A helix-borne tyrosine, with a broad ring for packing and a hydroxyl for hydrogen bonding, was the landmark of this site on a SpoVT-AbrB domain-containing protein from Thermoprotei. The binder was a nanobody, numbered here sequentially along its chain, as is the target. All structures and binding effects came from computation, not measurement.

Target: MMKELRLKVKVDSKGRVTIPQHIRESLSIGTGTYFEMMVDFENKQIVLKPLIKGRSEGIVLDVVVKANTAKDLYEIMNTCIEGGYDIISFNCIHGEAYECTLSVYAIDEEQASKLRRLLHNYLRI

Starting nanobody: QVQLQESGGGLVQAGGSLRLSCAASGTISSNNLMGWYRQAPGKQREWVAGILGDSLLMYADFVKGRFTISRDNAKNTVFLQMNSLKPEDTAVYYCNRKSLRRGLRNDPWGKGTQVTVSS

That tyrosine, the target's Tyr74, initially lay against the binder's Leu33, Tyr37, Trp47 and Met58. CDR2 reached the target's Phe90, while CDR3 met Ile81, Glu82 and the strand around Asp86.

## Step 1: Asp107

With Asp107→Asn in CDR3, predicted recognition of the target continued unaltered. Neither side chain made a steady contact, and the binder's Arg101 lost its salt bridge to the target's Asp86 at no apparent cost. The starting design stayed.

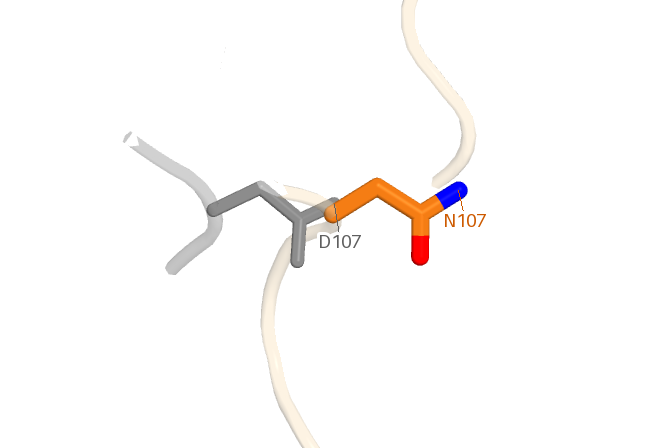
Asp107→Asn, with no target residue close enough to draw; close-ups show old side chains in gray, new ones in orange and target residues in blue. These views use one predicted model apiece and draw its polar contacts as dashes; the text goes by what most predictions agree on, which may be fewer bonds.

## Step 2: Tyr59

Following Tyr59→His in CDR2, predicted binding was enhanced. Both rings only grazed the target's Ala70, so direct contact did not explain it. The binder's Leu56 gained packing against the target's Cys92 and Tyr98, perhaps because the loop settled differently. His59 was carried forward.

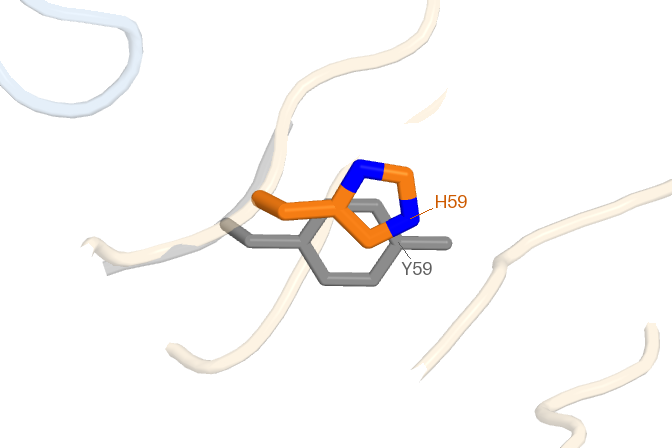
Tyr59→His, with no target residue near enough to show.

## Step 3: Met58

The computed effect of Met58→Phe in CDR2 was strongly unfavorable. Methionine had nestled among the target's Ala70, Leu73, Tyr74 and Met77, whereas the variant had no reliable bound arrangement. A flexible chain could presumably follow this helical surface where a rigid ring could not. Met58 stayed.

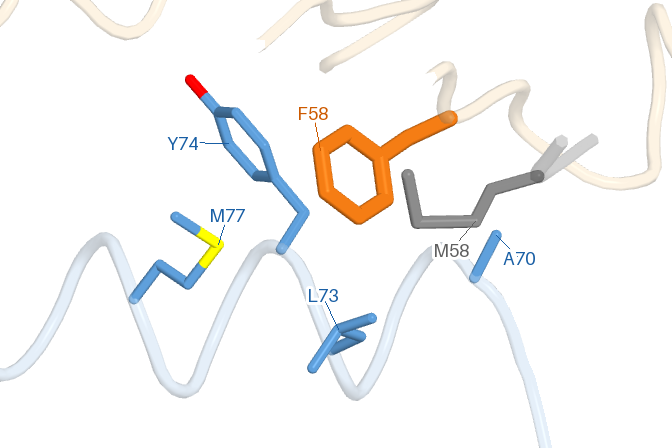
Met58→Phe beside the target's Ala70, Leu73, Tyr74 and Met77.

## Step 4: Leu52

Leu52→Phe in CDR2 made a better predicted binder. Leucine had packed against the target's Phe90, and phenylalanine also reached Met77 and Ile87, suggesting room for a larger hydrophobic group between helix and strands.

The binder shifted too. Its Leu33 gained packing on the target's Asn78 and Ile81, and its Tyr37 on Tyr74. Meanwhile its Leu56 left the target's Tyr98, and its Lys98 lost hydrogen bonds to Tyr74 and Asn78. Phe52 joined the best design so far.

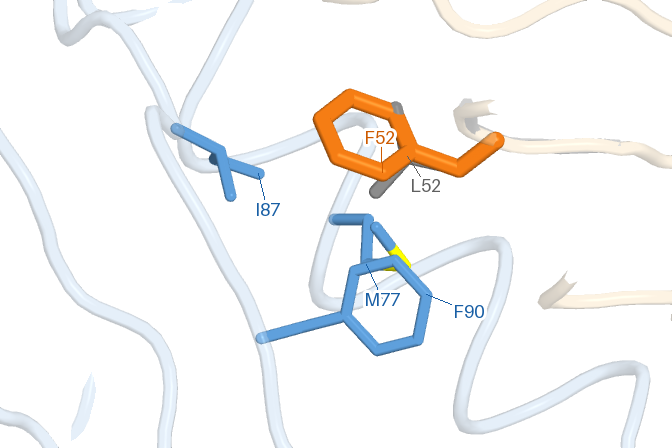
Leu52→Phe with the target's Met77, Ile87 and Phe90, the old binder overlaid on the new pose.

## Step 5: Asn106

For modelled binding, Asn106→His in CDR3 was inconsequential. Asparagine's original hydrogen bond to the target's Glu82 had already lapsed, and histidine found no steady partner either. The binder's Leu100 lost its packing on the target's Gly84. The replacement was not kept.

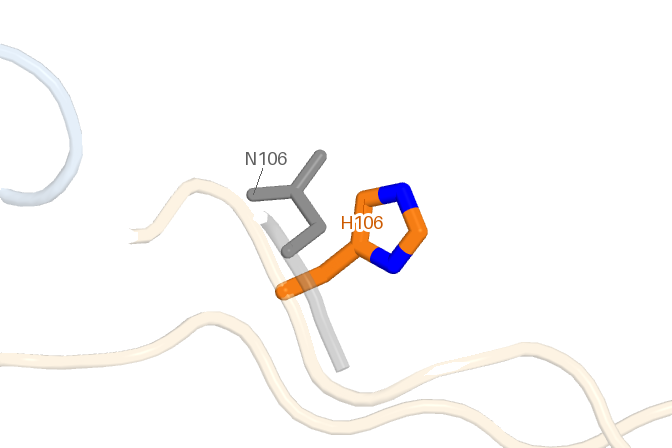
Asn106→His, the old binder overlaid on the new pose, with no target residue in range.

## Step 6: Gly103

When Gly103→Arg was made in CDR3, predicted recognition stayed about the same. Neither residue engaged the target steadily, so the added positive charge apparently found no lasting acidic partner. Gly103 remained.

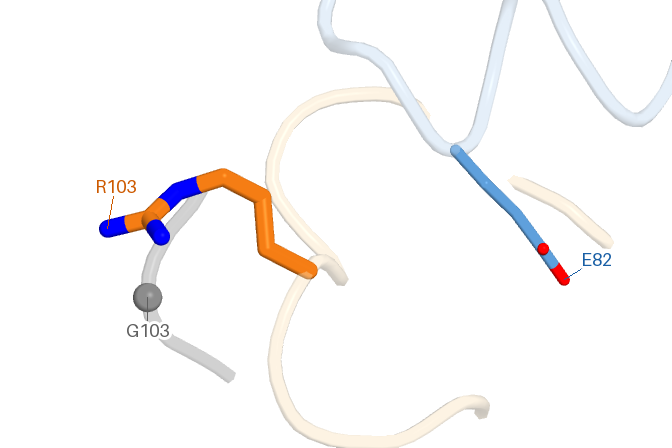
Gly103→Arg with the target's Glu82, the old binder overlaid on the new pose.

## Step 7: Arg101

After Arg101→Tyr in CDR3, computed binding was reduced. Arginine had no steady contact by then, and tyrosine merely brushed the target's Met37, Val39 and Asp86. The binder's Leu100 again left the target's Gly84, but that had been harmless in step 5. Losing a positive charge near acidic Asp86 may have mattered, though the contacts did not settle it. Arg101 was retained.

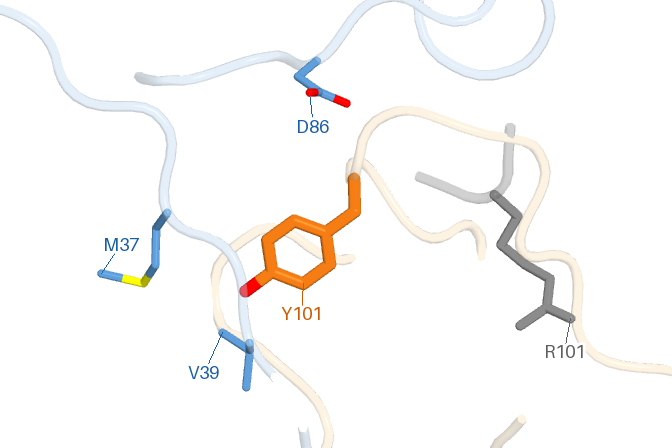
Arg101→Tyr with the target's Met37, Val39 and Asp86, the old binder overlaid on the new pose.

## Step 8: Leu100 and Asp107

The joint effect of Leu100→Val and Asp107→Asn, both in CDR3, was favorable for predicted binding. Leucine had packed on the target's Gly84 and Tyr85. Valine kept those and added Ile81 and Asp86, as though the shorter, branched side chain sat more snugly where the helix gives way to a loop.

Position 107 still made no steady contact, and its replacement alone had been neutral in step 1. That pointed toward valine, although valine was never tried by itself. Both were carried forward.

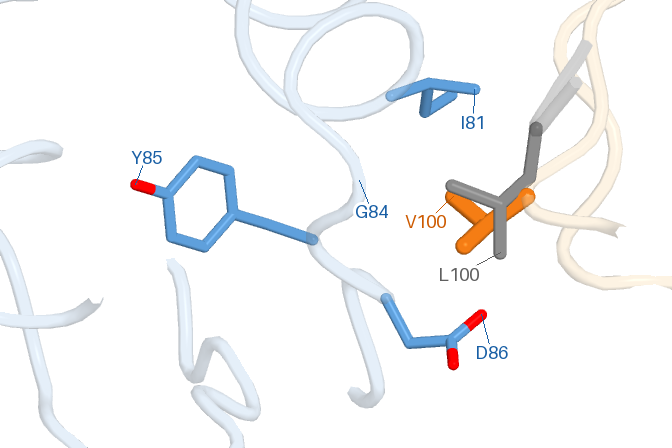
Leu100→Val among the target's Ile81, Gly84, Tyr85 and Asp86.

## Step 9: Gly35 and Leu57

Gly35→Arg in CDR1 with Leu57→Val in CDR2 gave a far worse predicted binder. Glycine had lightly touched the target's Tyr74, and leucine its Tyr98; the variant could not be placed with confidence. A long, charged side chain may have crowded Tyr74, but the two replacements were not separated. Neither was kept.

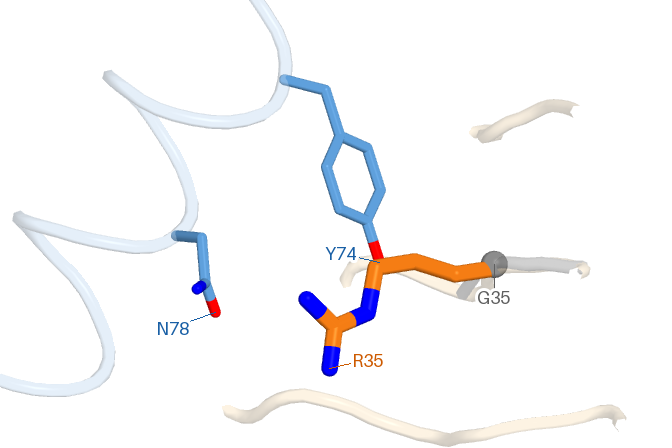
Gly35→Arg with the target's Tyr74 and Asn78, the variant overlaid on the earlier design's pose.

## Step 10: Asn31

For binding to the target, Asn31→Ile in CDR1 was predicted to be harmful. Asparagine had hydrogen-bonded to the target's Asp86. Isoleucine's side chain cannot do that, and it only skimmed the target's Phe35, Glu36, Leu51, Ile87 and Ile88.

The binder's Ile28 and Ser30 gained backbone hydrogen bonds to the target's Val39 and Met37, respectively, and its Asn73 packed on Phe41. These apparently did not make up for the lost polar contact. Asn31 stayed.

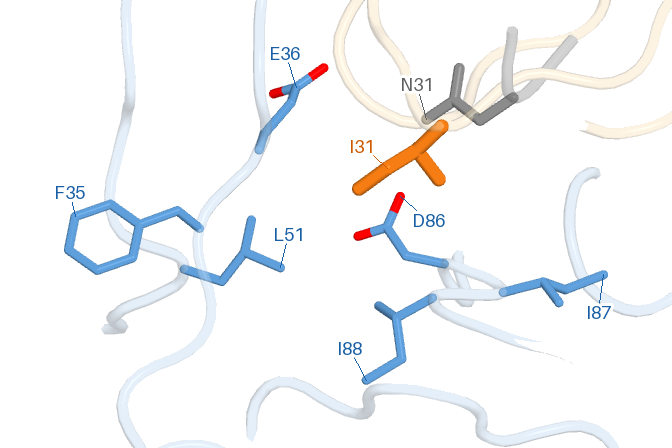
Asn31→Ile near the target's Phe35, Glu36, Leu51, Asp86, Ile87 and Ile88.

## Step 11: Met58

With Met58→Tyr in CDR2, predicted recognition deteriorated sharply. Methionine's fit against the target's Ala70, Leu73, Tyr74 and Met77 gave way to no dependable pose. Since phenylalanine had done likewise, the ring seemed a likelier cause than the hydroxyl. The best design so far was unchanged.

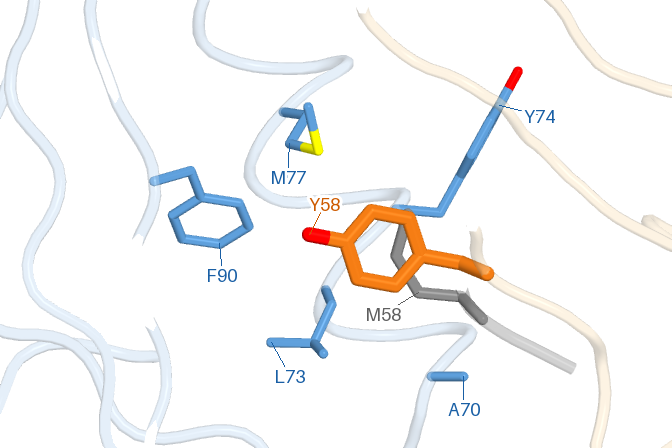
Met58→Tyr with the target's Ala70, Leu73, Tyr74, Met77 and Phe90.

## Step 12: Ser55 and Lys98

Following Ser55→Gln in CDR2 and Lys98→Tyr in CDR3, modelled binding was greatly reduced. Serine's faint contact with the target's Phe90 vanished with glutamine. Lysine had packed on the target's Asn78 and formed a salt bridge with Glu82, while tyrosine only grazed those residues and Ile81. The binder's Val100 also lost the target's Tyr85 and Asp86.

The binder's Asn76 gained packing on the target's Phe41, and its Arg101 packed on Glu36 and bridged to Asp86, without rescuing the result. Losing lysine's charge pair was a plausible cause, but glutamine could have contributed. Both were dropped.

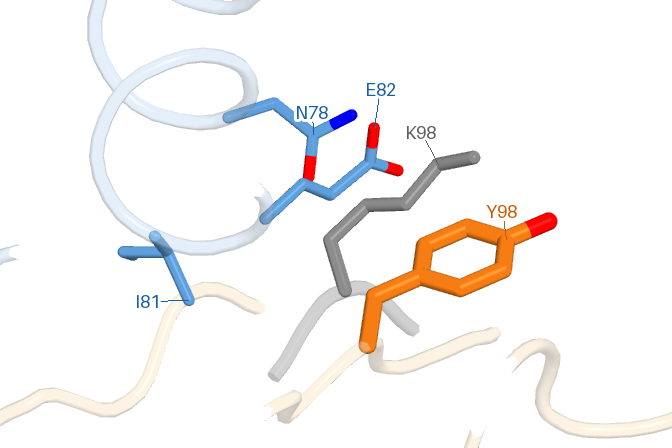
Lys98→Tyr beside the target's Asn78, Ile81 and Glu82.

## Step 13: Ser99

The predicted effect of Ser99→Phe in CDR3 was neutral. Both residues made only glancing contact with the target's Ile81, suggesting that the ring found no pocket to fill. The binder's Lys98 gained packing on Ile81, to no evident benefit. Ser99 remained.

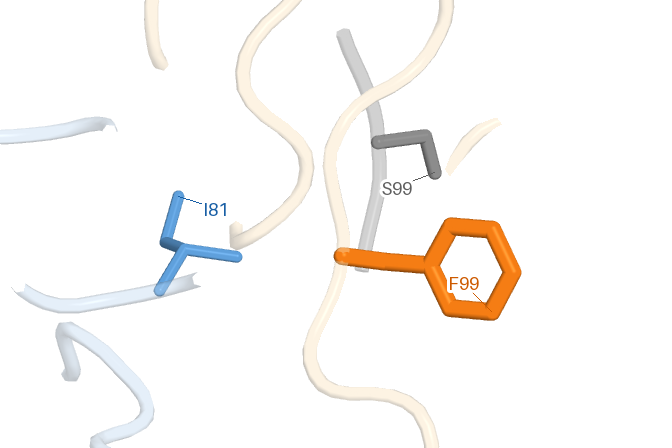
Ser99→Phe next to the target's Ile81.

## Step 14: Leu56 and Ser99

Leu56→Met in CDR2 with Ser99→Glu in CDR3 produced a worse computed binder. Methionine kept leucine's packing on the target's Leu73, Met77 and Phe90 but lost Cys92. Glutamate, like serine, just brushed the target's Ile81, and brought negative charge toward an already acidic region.

The binder's Asn31 traded its hydrogen bond to the target's Asp86 for simple packing, and the backbone bonds seen in step 10 reappeared. Either replacement could have been responsible, and neither was kept.

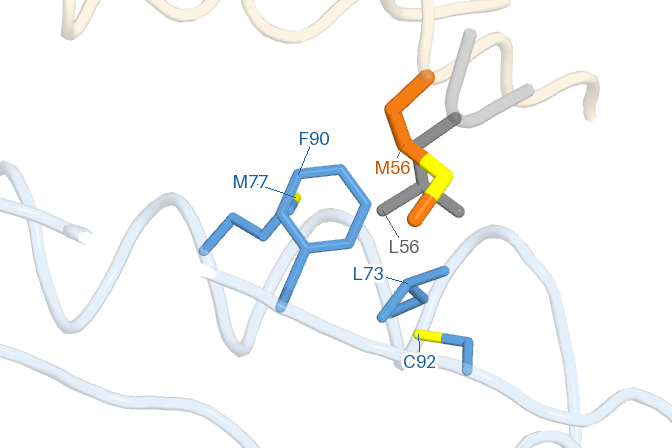
Leu56→Met with the target's Leu73, Met77, Phe90 and Cys92.

## Step 15: Leu104

For predicted binding, Leu104→Tyr in CDR3 made little difference. Neither side chain touched the target steadily, so the ring probably had nothing to act on. Leu104 stayed.

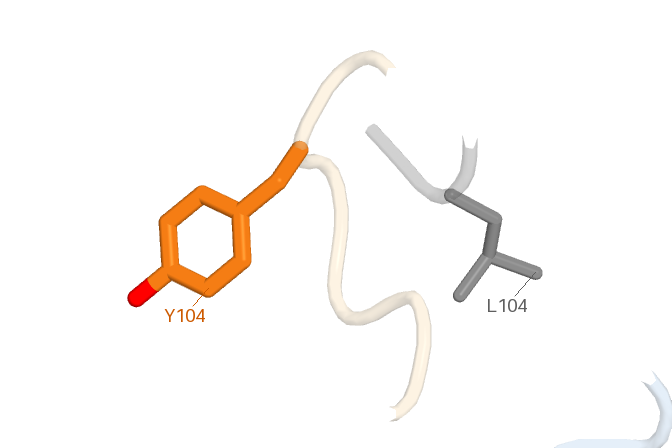
Leu104→Tyr, the old binder overlaid on the new pose, with no target residue close enough to draw.

## The resulting design

The best design came from step 8 and carried Leu52→Phe, Tyr59→His, Leu100→Val and Asp107→Asn. It was predicted to bind far better than the starting nanobody, with a confidently modelled interface.

Final sequence: QVQLQESGGGLVQAGGSLRLSCAASGTISSNNLMGWYRQAPGKQREWVAGIFGDSLLMHADFVKGRFTISRDNAKNTVFLQMNSLKPEDTAVYYCNRKSVRRGLRNNPWGKGTQVTVSS

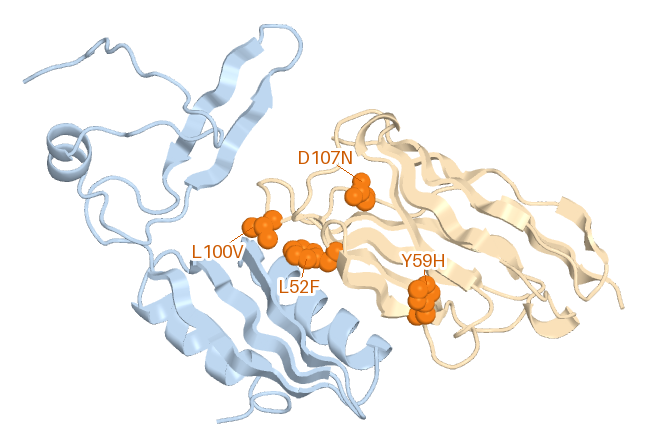
The final complex, with the target pale blue, the binder pale orange and side chains that differ from the start as orange spheres.

## What this target wants

The predictions favored hydrophobic coverage of the helix around the target's Tyr74 and Met77, supplied by the binder's Leu33, Tyr37, Trp47 and a flexible Met58, with Tyr37 adding a hydrogen bond. Toward the target's Phe90, they favored an aromatic ring at binder position 52, with leucine retained at 56. Compact valine at 100 appeared to suit the end of the helix, and histidine at 59 helped for unclear reasons.

At the acidic edge, the preferred designs kept the binder's Asn31 donating a hydrogen bond to the target's Asp86, its Lys98 paired with Glu82, and its Arg101 in place. The predictions argued against aromatic rings at binder positions 58 and 101, and against isoleucine at 31. Arginine at 35, tyrosine at 98 and glutamate at 99 were suspect, though each was tried only in a pair. Replacements at 103, 104 and 106, which had no steady contacts when tried, offered no predicted gain.